# Fitting a nanobody to the LexA repressor, one substitution at a time

This site on LexA, the repressor of the bacterial SOS response, poses a mixed chemical problem. A strand offers backbone groups that need hydrogen-bond partners, while the neighbouring helix and loop place charged side chains beside hydrophobic ones. A binder has to cover the nonpolar surface while compensating the polar groups for the water they lose.

Target sequence: MVKKKDEIYHFIIAYMKENLISPTVREICDGVGLKSTSSVYSHLKTLQKQNLITMREGEPRTIRPVGYEIVRIPDETE

Starting nanobody (VHH): QVQLQESGGGLVQAGGSLRLSCAASGSTSRIDRGGWYRQAPGKQREFVAISKGGMVLIAGSVKGRFTISRDNAKNTVYLQMNSLEPEDTAVYYCNVKIAGEDYWGQGTQVTVSA

Every structure and outcome here comes from computation, and nothing has been measured. Residues are numbered sequentially along each chain, not by an antibody scheme.

In the starting model, the nanobody's CDR2 and the adjoining framework run along the target strand, pairing with the backbone of target Gly67, Glu69, Val71 and Ile73. Basic residues from CDR1 and CDR3 reach Glu18 on the target helix. Each variant is compared with the parent sequence, meaning the best design at that point.

## 1. Ile58His

Ile58His, in CDR2, ranks far lower than the parent sequence. The isoleucine makes a backbone hydrogen bond with target Glu69 and also rests against that residue. With histidine, the complex cannot be modelled reliably. Histidine has the same backbone groups, so the likely problem is the side chain: a polar ring replaces a β-branched hydrocarbon well suited to an extended strand.

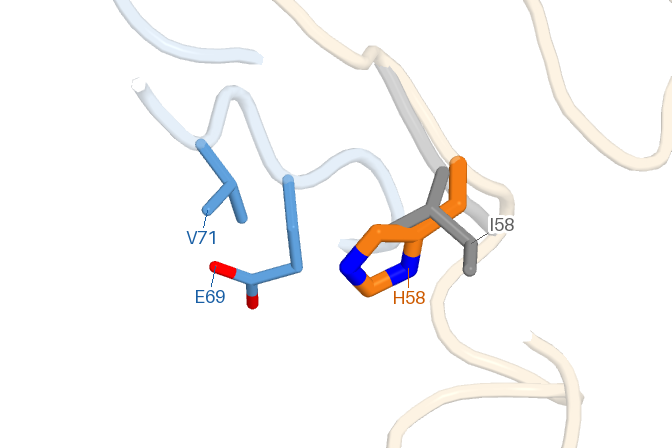
Ile58His beside target Glu69 and Val71, with the old side chain in gray, the new one in orange and target residues in blue. Dashes in these pictures mark polar contacts in a single prediction; the text goes by what most predictions agree on, which may be fewer bonds.

## 2. Arg30Thr

Arg30Thr, in CDR1, ranks about level with the parent sequence and is not kept. The arginine only grazes target Glu78, and threonine makes no consistent contact. Opposite charges at an exposed edge can look useful, but this pair apparently contributes little.

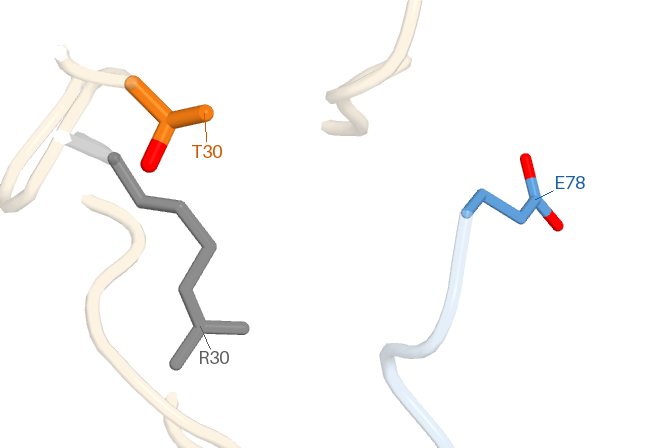
Arg30Thr shown with target Glu78.

## 3. Arg30Gly

Arg30Gly also leaves the ranking essentially unchanged, so arginine stays. Glycine gives up the glancing contact with target Glu78 and frees the backbone, without an evident cost. This suggests that the interface does not depend on a side chain here.

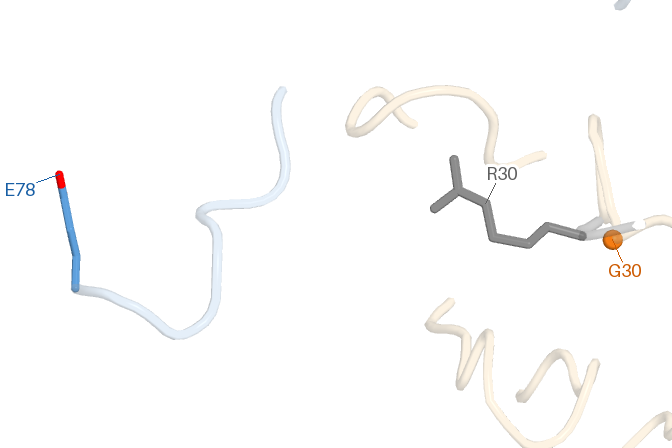
Arg30Gly shown with target Glu78.

## 4. Leu57Val

With Leu57Val in CDR2, the design ranks far lower. The leucine lies against Met16 and Lys17 of the target helix and Tyr68 and Ile70 of the strand, bridging the two elements. The valine variant has no dependable docked arrangement. Valine is still hydrophobic, but it is shorter and branches earlier, so it probably cannot fill the same space.

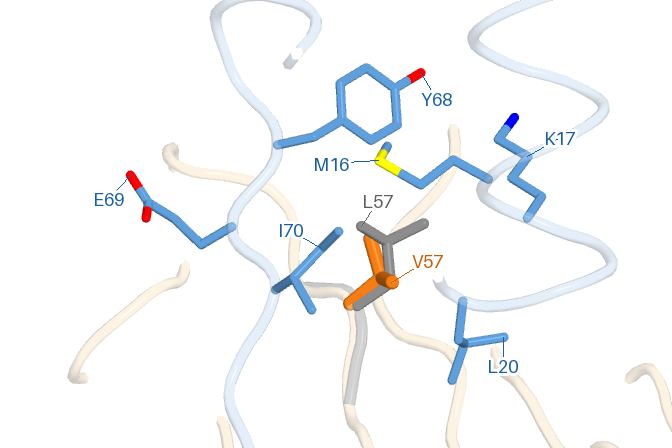
Leu57Val among target Met16, Lys17, Leu20, Tyr68, Glu69 and Ile70.

## 5. Met55Phe

The CDR2 substitution Met55Phe ranks lower and is dropped. Both side chains lie against target Leu20 and Arg72, so the contacts alone do not explain the loss. Possibly flexible methionine settles between these residues more comfortably than a rigid aromatic ring.

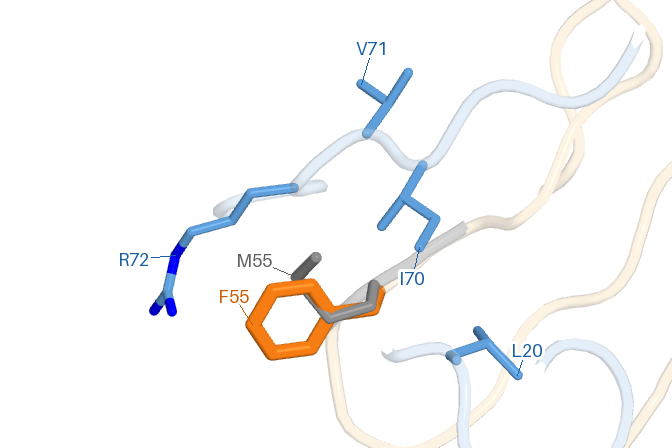
Met55Phe with target Leu20, Ile70, Val71 and Arg72.

## 6. Gly54Asn

Gly54Asn, in CDR2, ranks higher and becomes the parent sequence. The backbone hydrogen bond to target Ile73 persists, and elsewhere binder Ile50 gains contact with target Leu20. The asparagine side chain adds no contact of its own in this model. One plausible reading is that replacing glycine restricts the loop and helps hold it in register with the target.

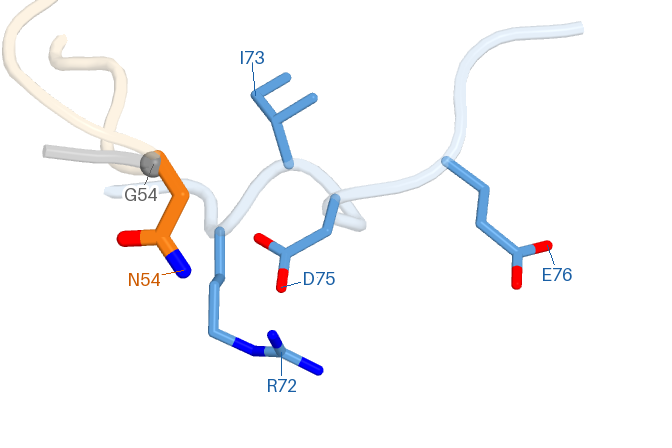
Gly54Asn near target Arg72, Ile73, Asp75 and Glu76.

## 7. Val56Pro

Val56Pro ranks far below the new parent sequence. This CDR2 valine pairs its backbone with target Val71 and leans on target Ile73, whereas the proline variant yields no trustworthy complex. Proline lacks an amide hydrogen and constrains the backbone, either of which could disrupt the middle of a paired strand.

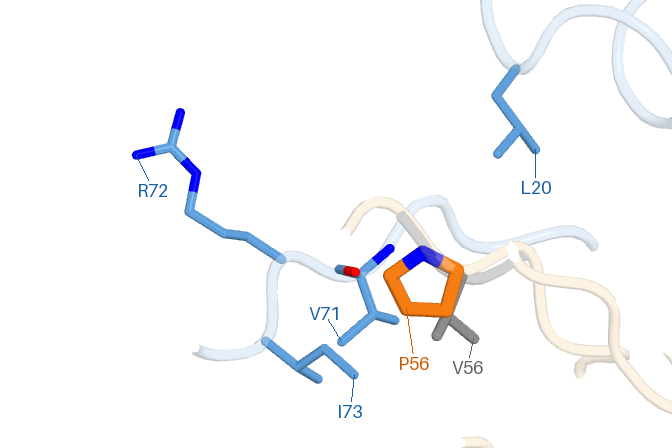
Val56Pro with target Leu20, Val71, Arg72 and Ile73.

## 8. Val56Ile

Val56Ile makes no real difference to the ranking, and valine is retained. Isoleucine preserves both the backbone bond to target Val71 and the packing against target Ile73. An extra carbon on the same β-branched frame seems to be tolerated without offering anything new.

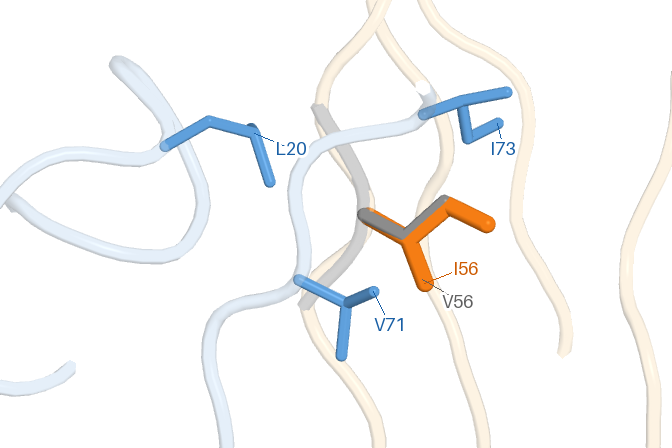
Val56Ile beside target Leu20, Val71 and Ile73.

## 9. Asn54Gln

Asn54Gln ranks on a par with the parent sequence, which keeps asparagine. Either residue makes the backbone hydrogen bond to target Ile73. Since moving the amide outward by one carbon changes little, the earlier gain probably does not rely on a precisely placed side-chain amide.

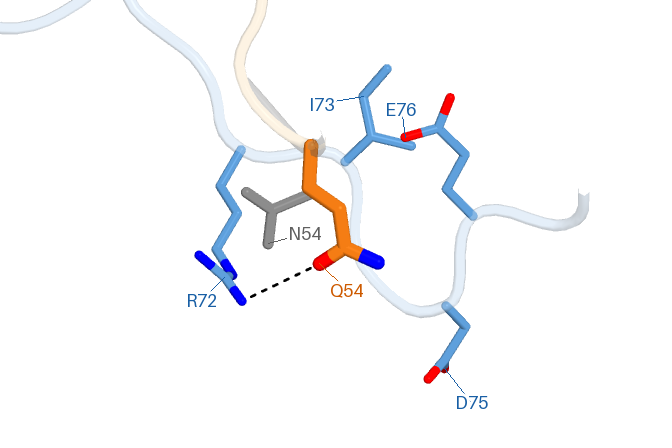
Asn54Gln near target Arg72, Ile73, Asp75 and Glu76.

## 10. Ala59Tyr

At the end of CDR2, Ala59Tyr ranks lower and is discarded. Alanine just brushes target Gly67, and tyrosine makes fuller contact with it. However, binder Ile50 loses its packing against target Leu20, and binder Ile58 loses its packing against target Glu69. The bulky ring may gain its local contact by nudging the rest of the interface out of place.

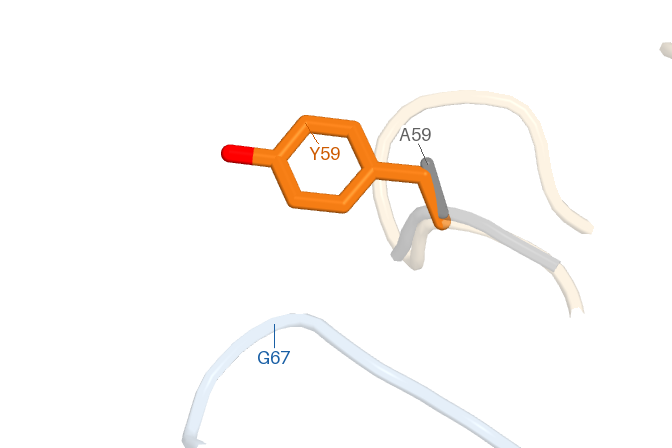
Ala59Tyr next to target Gly67.

## 11. Leu57Ile

Leu57Ile drops the design far down the ranking. In this parent sequence, leucine touches target Met16, Lys17 and Tyr68, while the isoleucine variant cannot be placed on the target with confidence. The two residues are isomers of similar hydrophobicity, which points to shape. As with valine, branching next to the backbone appears to fit this spot poorly.

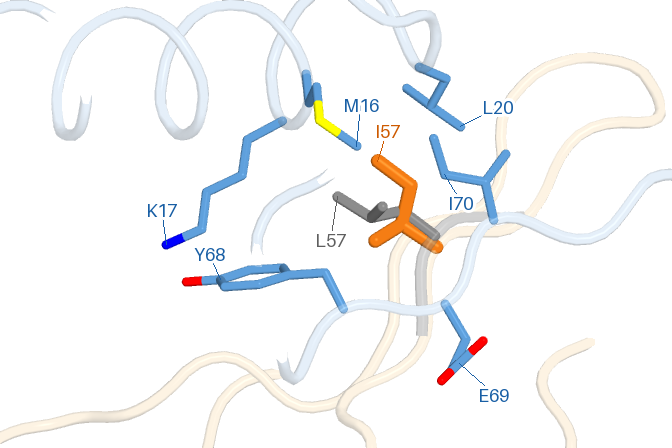
Leu57Ile among target Met16, Lys17, Leu20, Tyr68, Glu69 and Ile70.

## 12. Lys97Arg

In CDR3, Lys97Arg ranks about the same and is not carried forward. Both residues form a salt bridge with target Glu18, so either positive group seems adequate. Binder Lys52 loses its hydrogen bond to the backbone of that glutamate, with no apparent net penalty.

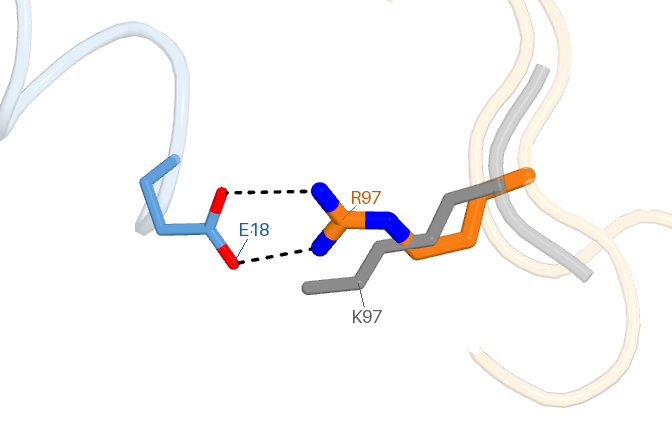
Lys97Arg with target Glu18.

## 13. Leu57His

The Leu57His variant ranks far lower, leaving leucine in place. Its packing against target Met16, Lys17 and Tyr68 gives way to a complex too uncertain to interpret. Histidine is not β-branched, but it is flat and polar. Taken together, the substitutions here suggest a need for both aliphatic character and leucine's particular reach.

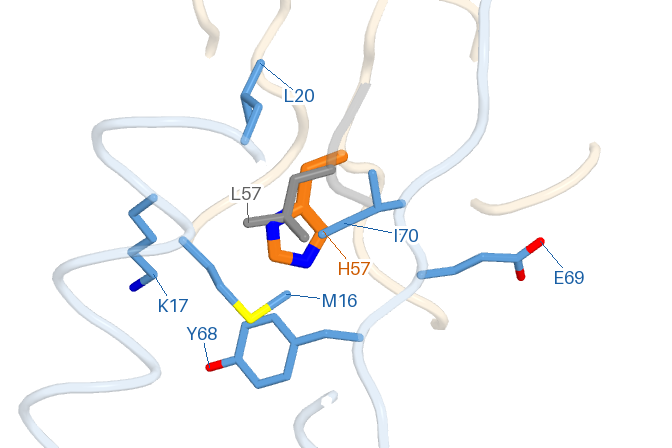
Leu57His among target Met16, Lys17, Leu20, Tyr68, Glu69 and Ile70.

## 14. Ser51Phe

Ser51Phe, in CDR2, ranks below the parent sequence and is set aside. Serine is in marginal contact with target Leu20, and the much larger phenylalanine finds no stable partner on the target. Binder Val56 gains packing against target Val71, but binder Ile50 loses target Leu20. The ring may be rearranging its neighbours without burying any target surface itself.

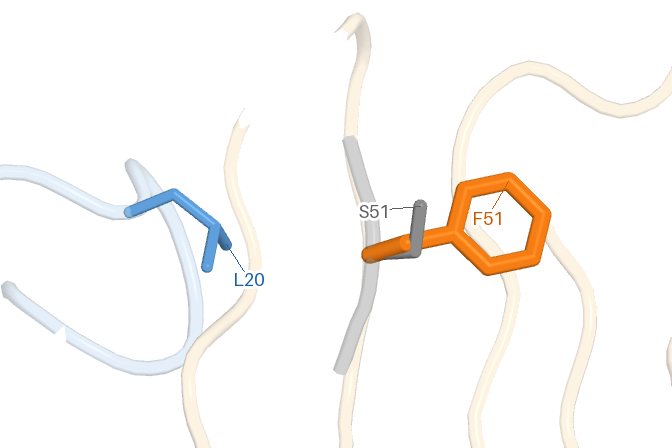
Ser51Phe shown with target Leu20.

## 15. Arg33His

Arg33His, in CDR1, ranks higher and joins Asn54 in the parent sequence. Arginine forms a salt bridge with target Glu18, whereas histidine rests against that residue and hydrogen-bonds to its backbone. Binder Lys97 already pairs with the carboxylate, so a second positive charge may be worth less than a compact ring that satisfies the backbone at the end of the helix.

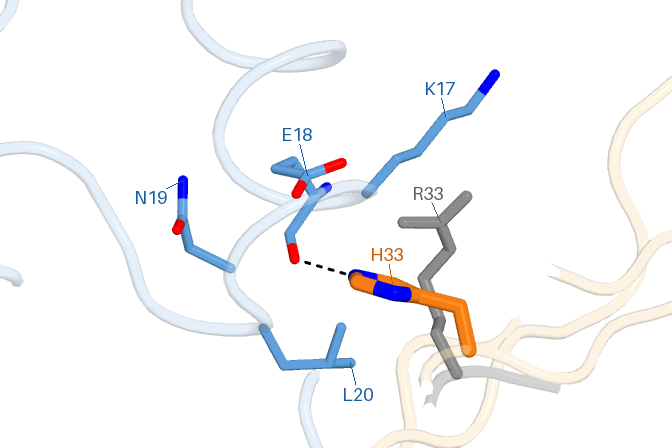
Arg33His with target Lys17, Glu18, Asn19 and Leu20.

## 16. Arg30Pro

The ranking holds steady with Arg30Pro, and the substitution is not adopted. Neither residue makes a lasting target contact in this background. Proline's effect evidently depends on location, since this part of CDR1 accepts it and binder position 56, in the paired strand, does not.

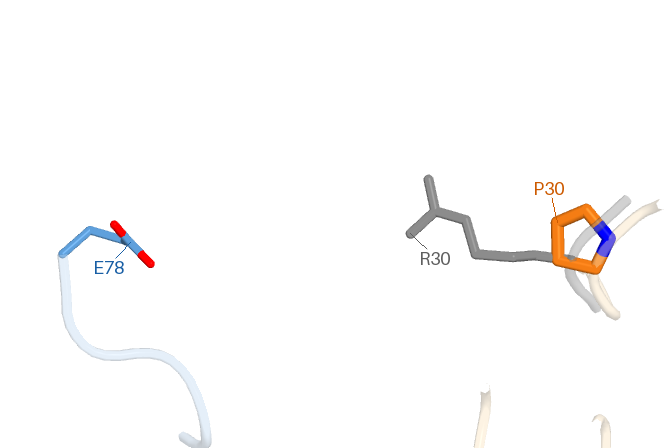
Arg30Pro shown with target Glu78.

## 17. Val56Leu

Val56Leu ranks above the parent sequence and is carried forward. Leucine keeps the backbone bond to target Val71 and the packing against target Ile73, so no new partner accounts for the gain. Because isoleucine makes no difference in an earlier background, the extra carbon alone is an unlikely cause. Moving bulk away from the backbone may give a better fit against Ile73.

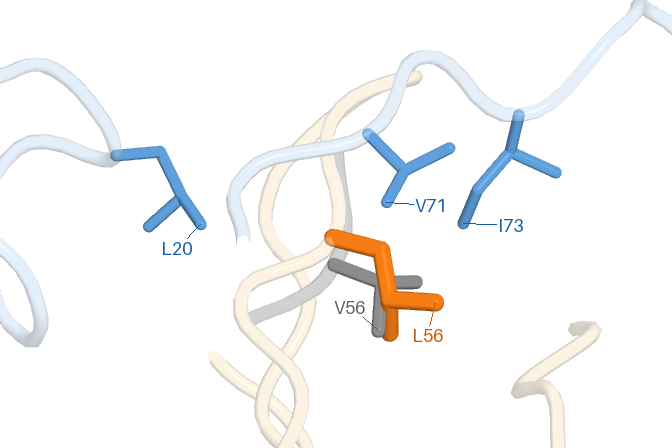
Val56Leu beside target Leu20, Val71 and Ile73.

## 18. Asn54Ser

Asn54Ser comes out roughly level, so asparagine remains. In the current parent sequence it lies against target Arg72, and serine trades that contact for a hydrogen bond to the same residue. Both keep the backbone bond to target Ile73. With serine and glutamine each matching asparagine, the benefit plausibly comes from replacing glycine.

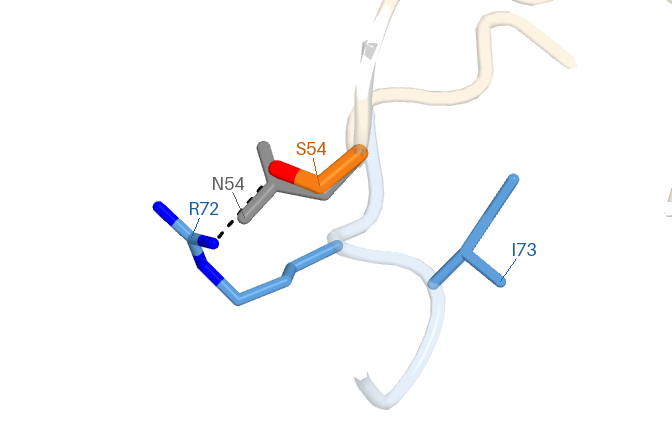
Asn54Ser near target Arg72 and Ile73.

## 19. Leu56Met

Leu56Met ranks alongside the parent sequence, which retains leucine. Methionine preserves the backbone bond to target Val71 and the contact with target Ile73. It also packs against Val71, while binder Ile50 picks up target Lys17, yet these additions bring no clear advantage. The result fits a preference for a longer hydrophobic side chain without β-branching.

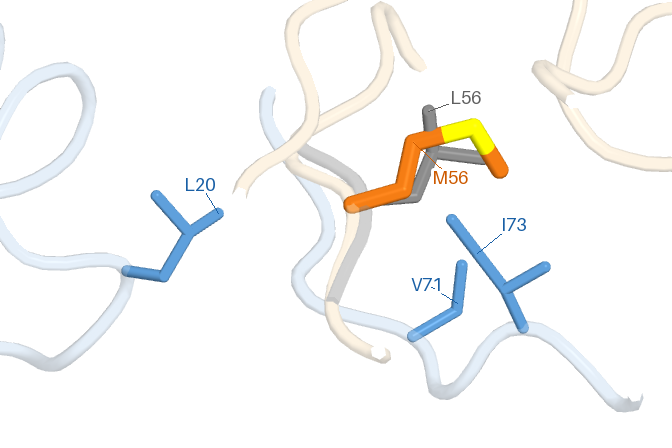
Leu56Met beside target Leu20, Val71 and Ile73.

## The resulting design

The best design is Arg33His+Gly54Asn+Val56Leu. It ranks far higher than the starting nanobody, and its interface is predicted with confidence.

Final sequence: QVQLQESGGGLVQAGGSLRLSCAASGSTSRIDHGGWYRQAPGKQREFVAISKGNMLLIAGSVKGRFTISRDNAKNTVYLQMNSLEPEDTAVYYCNVKIAGEDYWGQGTQVTVSA

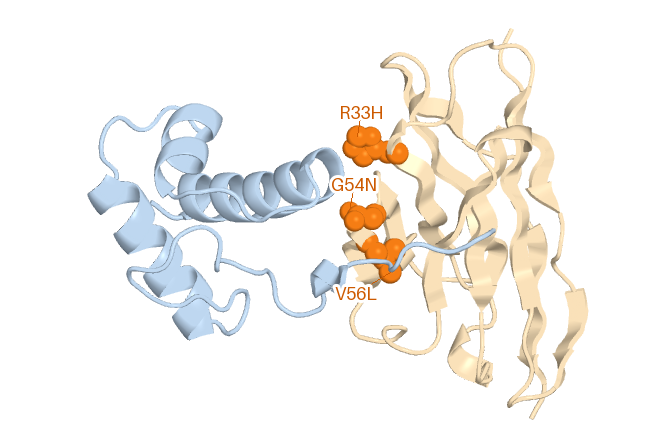
The whole final complex, with the target in pale blue, the binder in pale orange and the side chains changed by Arg33His+Gly54Asn+Val56Leu as orange spheres.

## What this target wants from a binder

The predictions favor an extended binder segment that pairs with the target backbone: binder positions 54, 56, 58 and 60 bond to target Ile73, Val71, Glu69 and Gly67, respectively. Along that segment, side-chain shape matters. Binder Leu57 fits against target Met16, Lys17 and Tyr68, and none of its tested replacements comes close. Isoleucine is strongly preferred to histidine at binder position 58, and methionine is preferred to phenylalanine at 55. Position 56 does best with leucine or methionine, and position 54 with asparagine, glutamine or serine in place of glycine.

At the helix, the models favor binder His33 against target Glu18, with lysine or arginine at binder position 97 supplying the countercharge. The framework also takes part, although these positions are untested: binder Phe47 lies against target Lys17 and Tyr68, binder Tyr37 hydrogen-bonds to target Lys17, and binder Lys63 forms a salt bridge with target Glu69.

For predicted binding, the binder residues to avoid are proline at 56, β-branched side chains at 57, histidine at 57 or 58, and the bulky aromatics tried at 51, 55 and 59. Position 30 is indifferent to every replacement tried. Overall, the predictions favor intact backbone pairing lined with well-fitting aliphatic side chains, and extra bulk or extra contacts do not by themselves raise a design's rank.